# Minibinder design against a lipocalin-like domain-containing protein

The target is a lipocalin-like domain-containing protein from Hyphomicrobiales.

Target sequence: MAPTLPAPASLRRTSTPSRIPVRPNGPREPFASRWRMTSLQITDSQGKKADVPYSGQVIFSQSGTLSVQAMDQDPAAKPTTYTANGYEAYYGPVAIDEEKSTFTITVESSLVRNLIGQELQRVFEVAGDHLVITPVDPEEGWRVTYERL

Starting binder: GLEEFREFLEKKIKEGIEKLKKGEVESASYVYQAISNDVKKFLKDGATEEEEKLYEEMKKEYREKAKEVESQ

The predicted pose of the binder on its target:
């Protein structure tokens, strides 16, 4: 039987030479956290990975919402499911499933109106001040990284 | 039903591949993301085993078509 992978370790004060390390009990709820995008990587149909020049921020509020702002900095960027004129903006209530390391946003407001009412589920990993978000279906081929502000 | 889902998938894949060929989208990844979101809406009440199998088959077909387009 394959073991279940443990959740990422949390950052702790390192000034204490602990006899029993403070161990994270699984993926931490990323509430009241602001995250600056540090990379967006896409994988094409040939398996080739490319960095896309995105910038942005994701915010998990204490009130249980997720807010996304992101921009493809290429001024000739073409529209995508999530962007208009290179910009992605939406927010809505978010539910976090720590056991599956996923979250689901129900989009309440969006620049791309077709997203309104959709439930977008994502896989997350949090390790200290770093957050990685990936799709539940890995064939979507994107991976975004963030740094805690 | 299953046949309606098949017709929906065939249409979405054809449309996405055409956009990819015309350069109207940046990559196959974005086309797949659009299809994935539309499938979630179509199957919002859950998918039958038959629908799940059909979707997996159509994903493979999409990957093959997308590889051909992006290799050109």
């Amino acid at each position: 039987m394959a073991p279940t992978l443990p959740a990422p370790a949390s950052l702790r004060r390192t000034s204490t030479p602990s006899r029993i390390p403070v161990r994270p009990n699984g993926p931490r709820e990323p509430f009241a956290s602001r995250w600056r995008m540090t990379s967006l990587q896409i994988t094409d149909s040939q398996g080739k990975k490319a960095d896309v020049p995105y910038s942005g921020q994701v915010i998990f509020s204490q009130s249980g919402t997720l807010s996304v702002q992101a921009m493809d900095q290429d001024p000739a960027a073409k529209p995508t499911t999530y962007t208009a004129n290179g910009y992605e903006a939406y927010y809505g209530p978010v539910a976090i499933d720590e056991e599956k390391s996923t979250f689901t946003i129900t989009v309440e407001s969006s620049l791309v109106r077709n997203l309104i009412g959709q439930e977008l589920q994502r896989v997350f990993e949090v390790a200290g001040d770093h957050l990685v978000i990936t799709p539940v279906d890995p064939e979507e081929g994107w991976r975004v990284t963030y740094e805690r502000l | 039903g299953l046949e309606e889902f098949r017709e929906f998938l065939e249409k979405k894949i054809k449309e996405g591949i055409e956009k990819l060929k015309k350069g109207e989208v940046e990559s196959a990844s974005y086309v797949y993301q659009a299809i994935s979101n539309d499938v979630k809406k179509f199957l919002k009440d859950g998918a039958t085993e038959e629908e799940e199998k059909l979707y997996e088959e159509m994903k493979k077909e999409y990957r093959e078509k997308a590889k051909e387009v992006e290799s050109q």

All structures here are predictions, and every binding outcome is computed from them rather than measured.

## Binder helix 2 and the loop before it

The first design makes A34V in binder helix 2, where the alanine's backbone hydrogen-bonds to target T81. It ranks lower than the starting binder, which remains the baseline. No reliable binding pose emerges, possibly because a branched side chain is too bulky so close to T81.

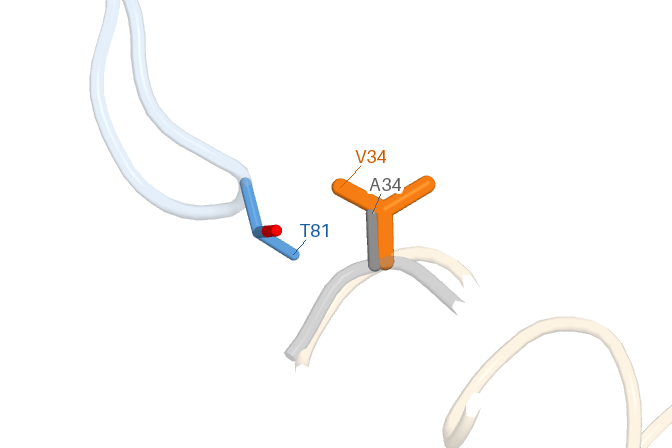
Binder mutation A34V beside target T81, with the old side chain gray, the new one orange and target residues blue. Dashes in these pictures mark polar contacts in a single prediction; the description keeps to bonds found in a majority of the models.

S27Y replaces a loop serine that only grazes target I42. Computed binding goes up, and this design becomes the baseline. The tyrosine lies against target I42 and V52, suggesting that its ring covers a hydrophobic strand surface that serine leaves exposed.

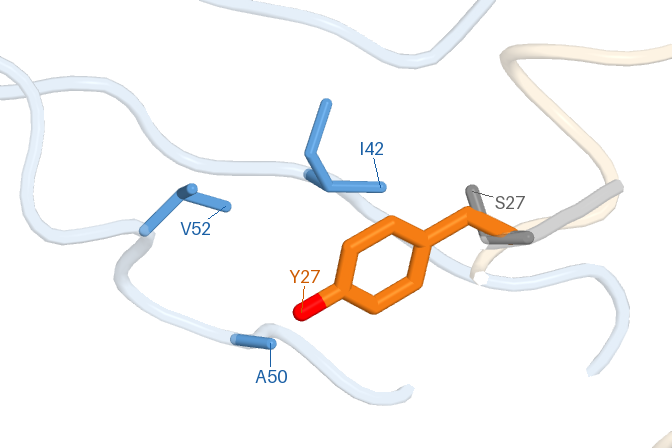
S27Y with target I42, A50 and V52.

At the start of helix 2, A28I changes an alanine in marginal contact with target S45. The modelled interface deteriorates, so alanine stays. The binder's placement becomes uncertain; a bulky hydrocarbon may be a poor partner for this polar target loop.

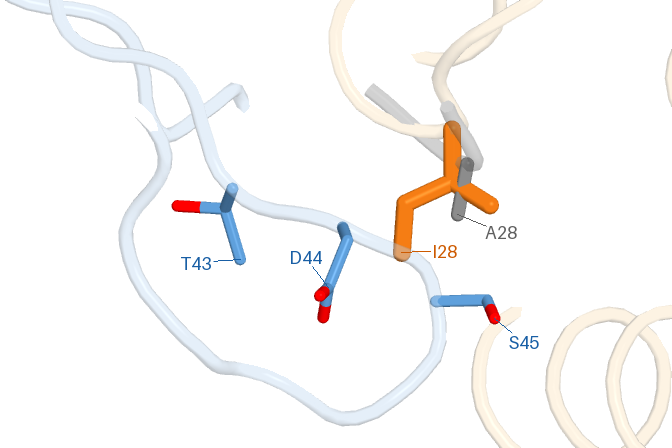
A28I with target T43, D44 and S45.

S29E alters the neighboring serine, which hydrogen-bonds to the backbone of target E140. Computed binding goes down, and the mutation is dropped. There is no dependable pose to inspect, but glutamate plausibly brings both excess length and negative charge to an acidic patch.

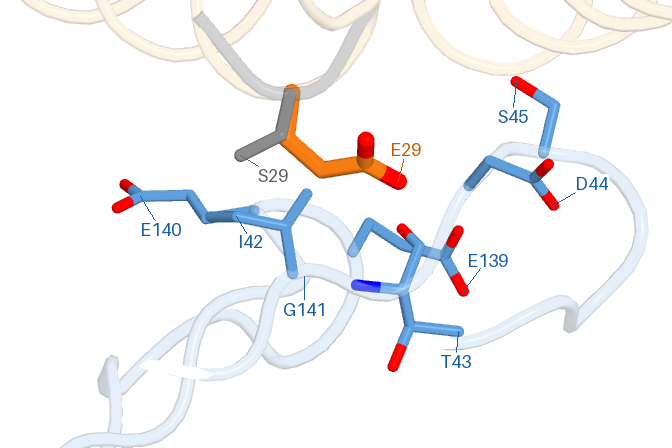
S29E laid onto the earlier design's pose, with target residues including D44, E139 and E140.

## Charged positions on binder helices 3 and 2

E70R reverses the charge of a helix 3 glutamate that hydrogen-bonds to target S45 while resting against the similarly charged D44. The design ranks lower and is set aside. Its pose is unresolved, though disturbing the bonds to S45 might cost more than relieving the repulsion gains.

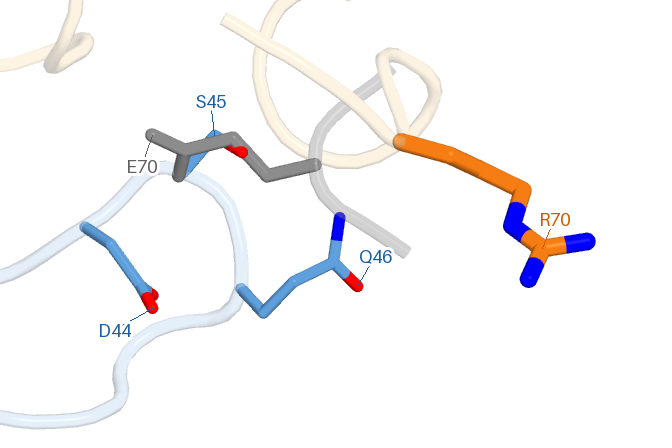
E70R with target D44, S45 and Q46.

Also on helix 3, K59E replaces the lysine that forms a salt bridge with target D137. Computed binding goes down sharply, so lysine is retained. The prediction settles on no clear complex, probably because an attraction to D137 has become a repulsion.

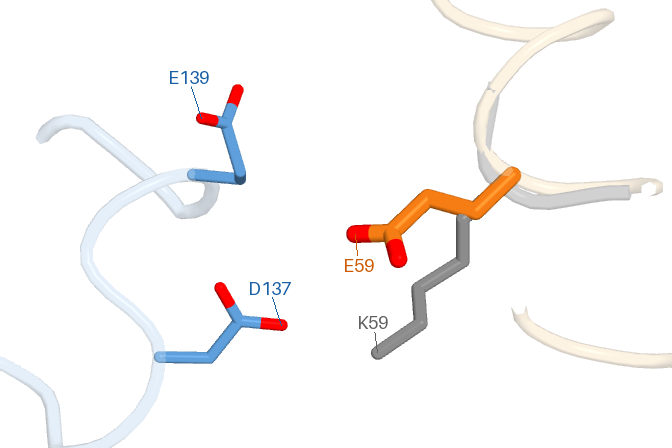
K59E laid onto the earlier design's pose, with target D137 and E139.

K41S shortens a helix 2 lysine that hydrogen-bonds to target N114. The ranking is essentially unchanged, and the baseline stands. Serine makes no lasting contact with the target, which suggests that the lysine's bond contributes little.

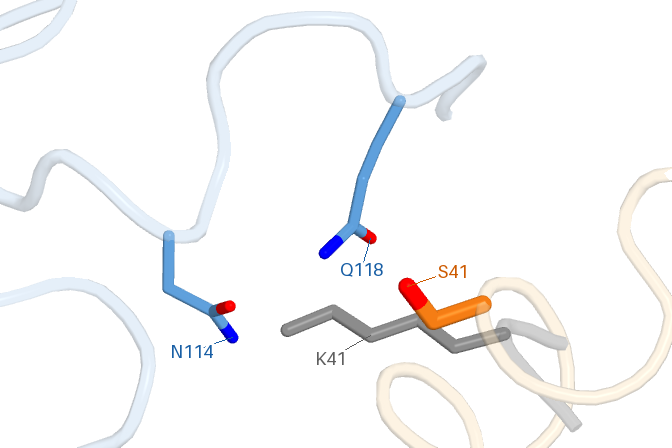
K41S with target N114 and Q118.

## The surface around target Y82 and W142

In helix 2, Q33L replaces a glutamine nestled against target Y82, E140 and W142. This design ranks lower and is not kept. Leucine touches the same residues, but the binder shifts and its S29 loses the hydrogen bond to the target E140 backbone. The branched side chain may fit this space awkwardly.

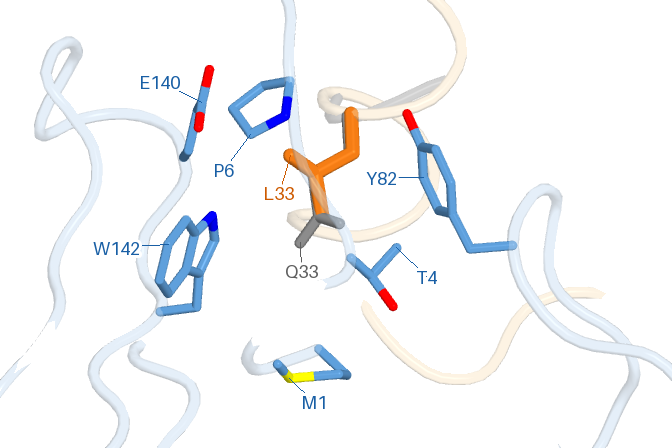
Q33L with the old binder laid onto the new pose, showing target residues including Y82, E140 and W142.

One helical turn along, N37L changes an asparagine that leans on target T81. The modelled interface improves, and L37 joins Y27 in the baseline. Leucine meets target Y82, L115 and Q118, and probably suits this partly hydrophobic surface better than a polar amide does.

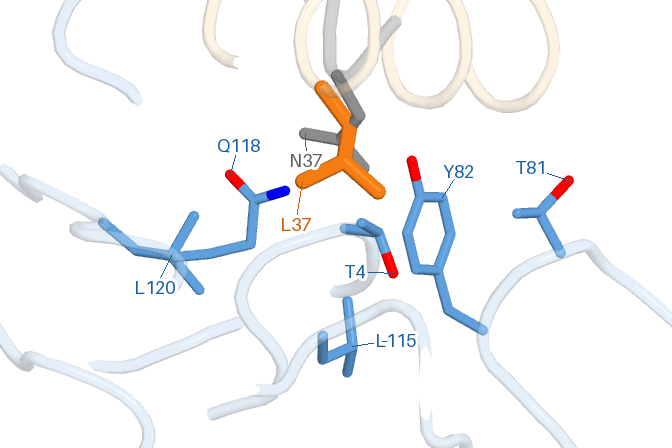
N37L with target residues including T81, Y82, L115 and Q118.

S29Y puts an aromatic ring in place of the serine that touches target I42 and bonds to the E140 backbone. Computed binding goes down steeply, and serine stays. No trustworthy pose results. Together with S29E, this suggests that position 29 has little room for a large side chain, whether charged or neutral.

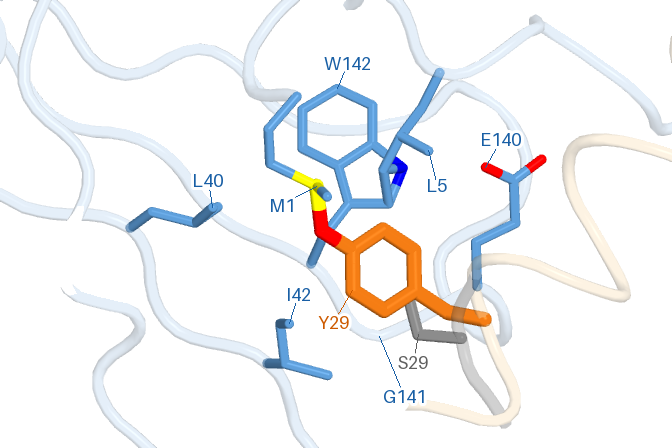
S29Y with target residues including L40, I42, E140 and W142.

Q33M revisits the glutamine, which in this baseline contacts target E140 and W142. The design ranks about level, so Q33 remains. Methionine keeps those contacts and also reaches target Y82. Since methionine is tolerated where leucine was not, a flexible, unbranched shape may matter more here than polarity.

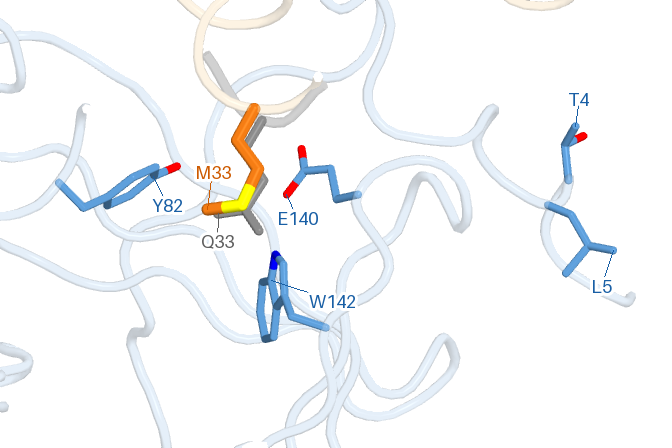
Q33M with target residues including Y82, E140 and W142.

## The binder loop near target K78 and I42

E24L changes a loop glutamate that only brushes target K78 and P79. Computed binding holds steady, and the mutation is not carried forward. Leucine likewise only skims K78, so the position seems peripheral. Binder L37 loses contact with target L115, at no evident cost.

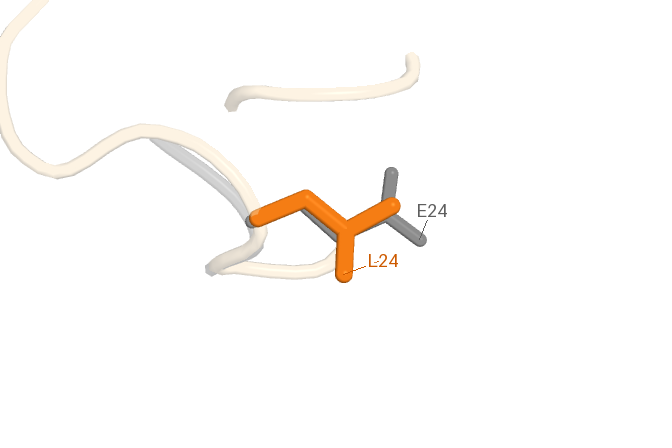
E24L, with no target residue close enough to be drawn.

Y27I replaces the loop tyrosine, which now spans target I42, A50 and V52. The modelled interface deteriorates severely, so tyrosine is kept. Isoleucine reaches only I42, and the binder moves. The salt bridge from binder E26 to target K78 disappears, as do binder S29's bond to target E140 and binder R63's packing against target E139. New bonds from binder S29 and Q33 to the backbones of target T43 and E140, respectively, do not compensate. The ring's reach appears to matter beyond hydrophobicity alone.

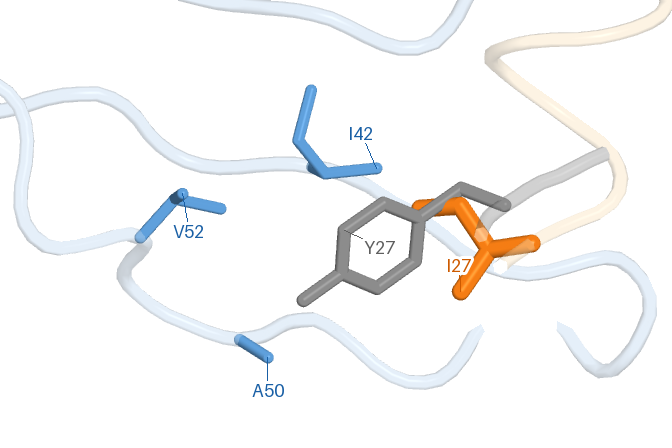
Y27I with target I42, A50 and V52.

The next design pairs Y27L, at that same loop tyrosine, with Y32E in helix 2, where the old tyrosine hydrogen-bonds to target D137 and lies across D137, E139 and E140. It ranks far lower, and neither mutation is kept. Leucine touches target I42 and D44, while glutamate finds no stable partner. In the shifted pose, binder S29 comes to rest on target E140, but binder Q33 loses its packing against E140 and W142. Shorter reach at 27 and charge repulsion at 32 are both plausible causes, and this design cannot separate them.

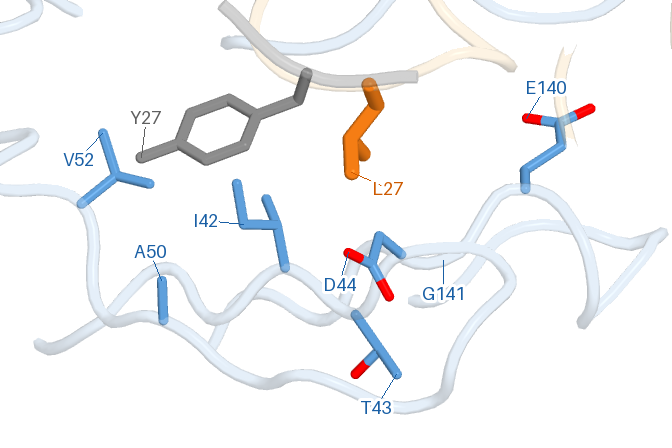
Y27L with target residues including I42, D44, A50 and V52.

## The target loops at S45 and Y82

A28D and K67R come together in one design. The helix 2 alanine has no persistent contact in this baseline, while the helix 3 lysine lies against target S45 and Q46 and hydrogen-bonds to them through its backbone. Computed binding goes up, and both mutations enter the baseline.

Binder D28 packs against target D44 and S45 and hydrogen-bonds to the side chain and backbone of S45, despite D44's nearby negative charge. R67 still lies against S45 and Q46. Elsewhere in the binder, Q33 takes over from S29 in bonding to the target E140 backbone, and E70 lets go of target D44 and the S45 backbone. The aspartate's bonds could explain the gain, but neither mutation is tested alone.

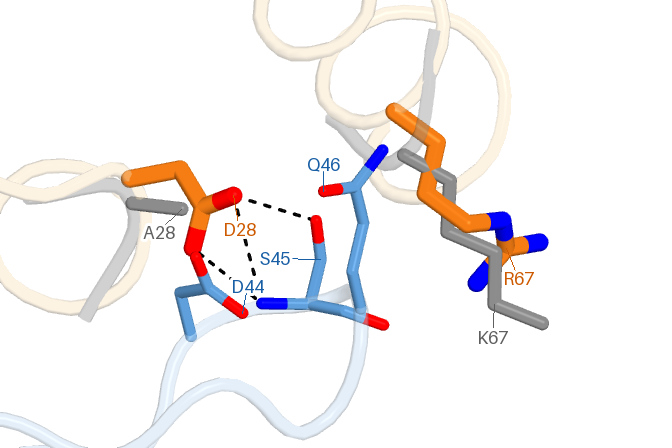
A28D and K67R with target D44, S45 and Q46.

L37A trims the helix 2 leucine, now in contact with target T81, Y82 and Q118. The design ranks much lower, and leucine stays. Alanine retains only Y82; binder Y27 also loses target A50, and binder D28 is no longer close to the charge of target D44. As with N37L, the likely lesson is that this site needs nonpolar bulk.

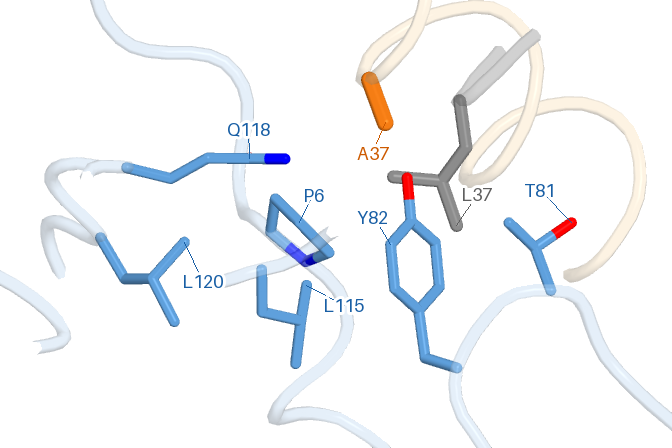
L37A with target residues including T81, Y82 and Q118.

E70L replaces the helix 3 glutamate, which by now makes only glancing contact with target Q46. Computed binding is about the same, leaving the baseline in place. Leucine settles against target D44 and Q46, but hydrocarbon contact with these polar residues seems to add little.

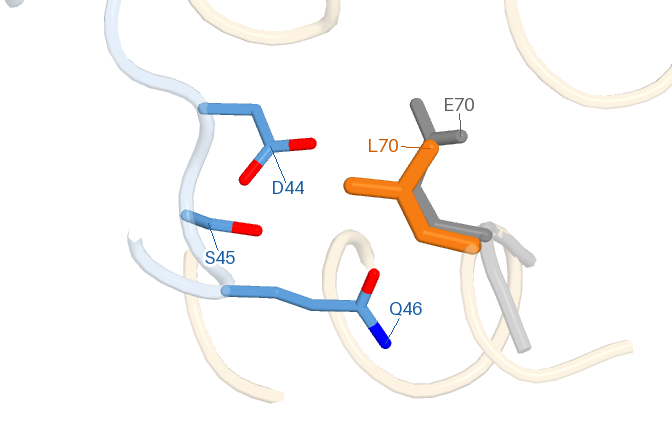
E70L with target D44, S45 and Q46.

## The whole interface

The best design carries S27Y, A28D, N37L and K67R. It ranks far higher than the starting binder, and its interface is predicted with confidence.

Final binder: GLEEFREFLEKKIKEGIEKLKKGEVEYDSYVYQAISLDVKKFLKDGATEEEEKLYEEMKKEYREKAREVESQ

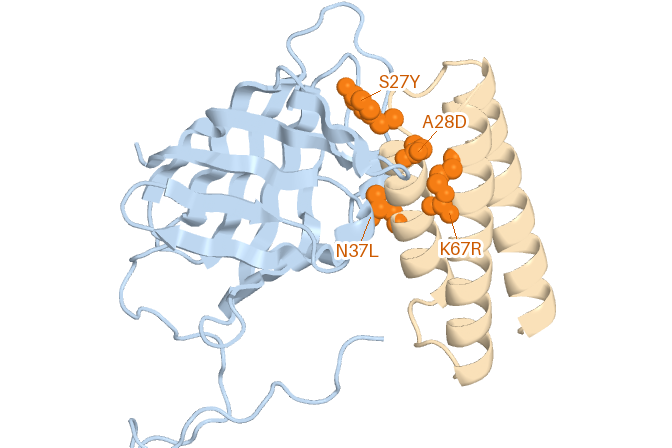
The final complex, with the target pale blue, the binder pale orange and side chains that differ from the start as orange spheres.

The predictions favor hydrophobic anchors at binder positions 27 and 37: a tyrosine reaching across target I42, A50 and V52, and a leucine against target T81, Y82 and Q118. Between them, they favor a small residue at 29 and 34 and an unbranched glutamine or methionine at 33.

Facing the acidic target residues D137, E139 and E140, the preferred design keeps a positive charge at binder 59, along with Y32 and R63, whose individual contributions are untested. At the target's S45 loop, the predictions favor binder D28 and R67 as a pair.

The mutations to avoid, by the same computed evidence, are bulky residues at 29, valine at 34, isoleucine at 28, leucine at 33, smaller side chains at either anchor, and charge reversal at 59. Arginine at 70 is also disfavored, at least while E70 bonds to target S45. E24L, K41S and E70L leave predicted binding about level, so those positions appear to offer some freedom.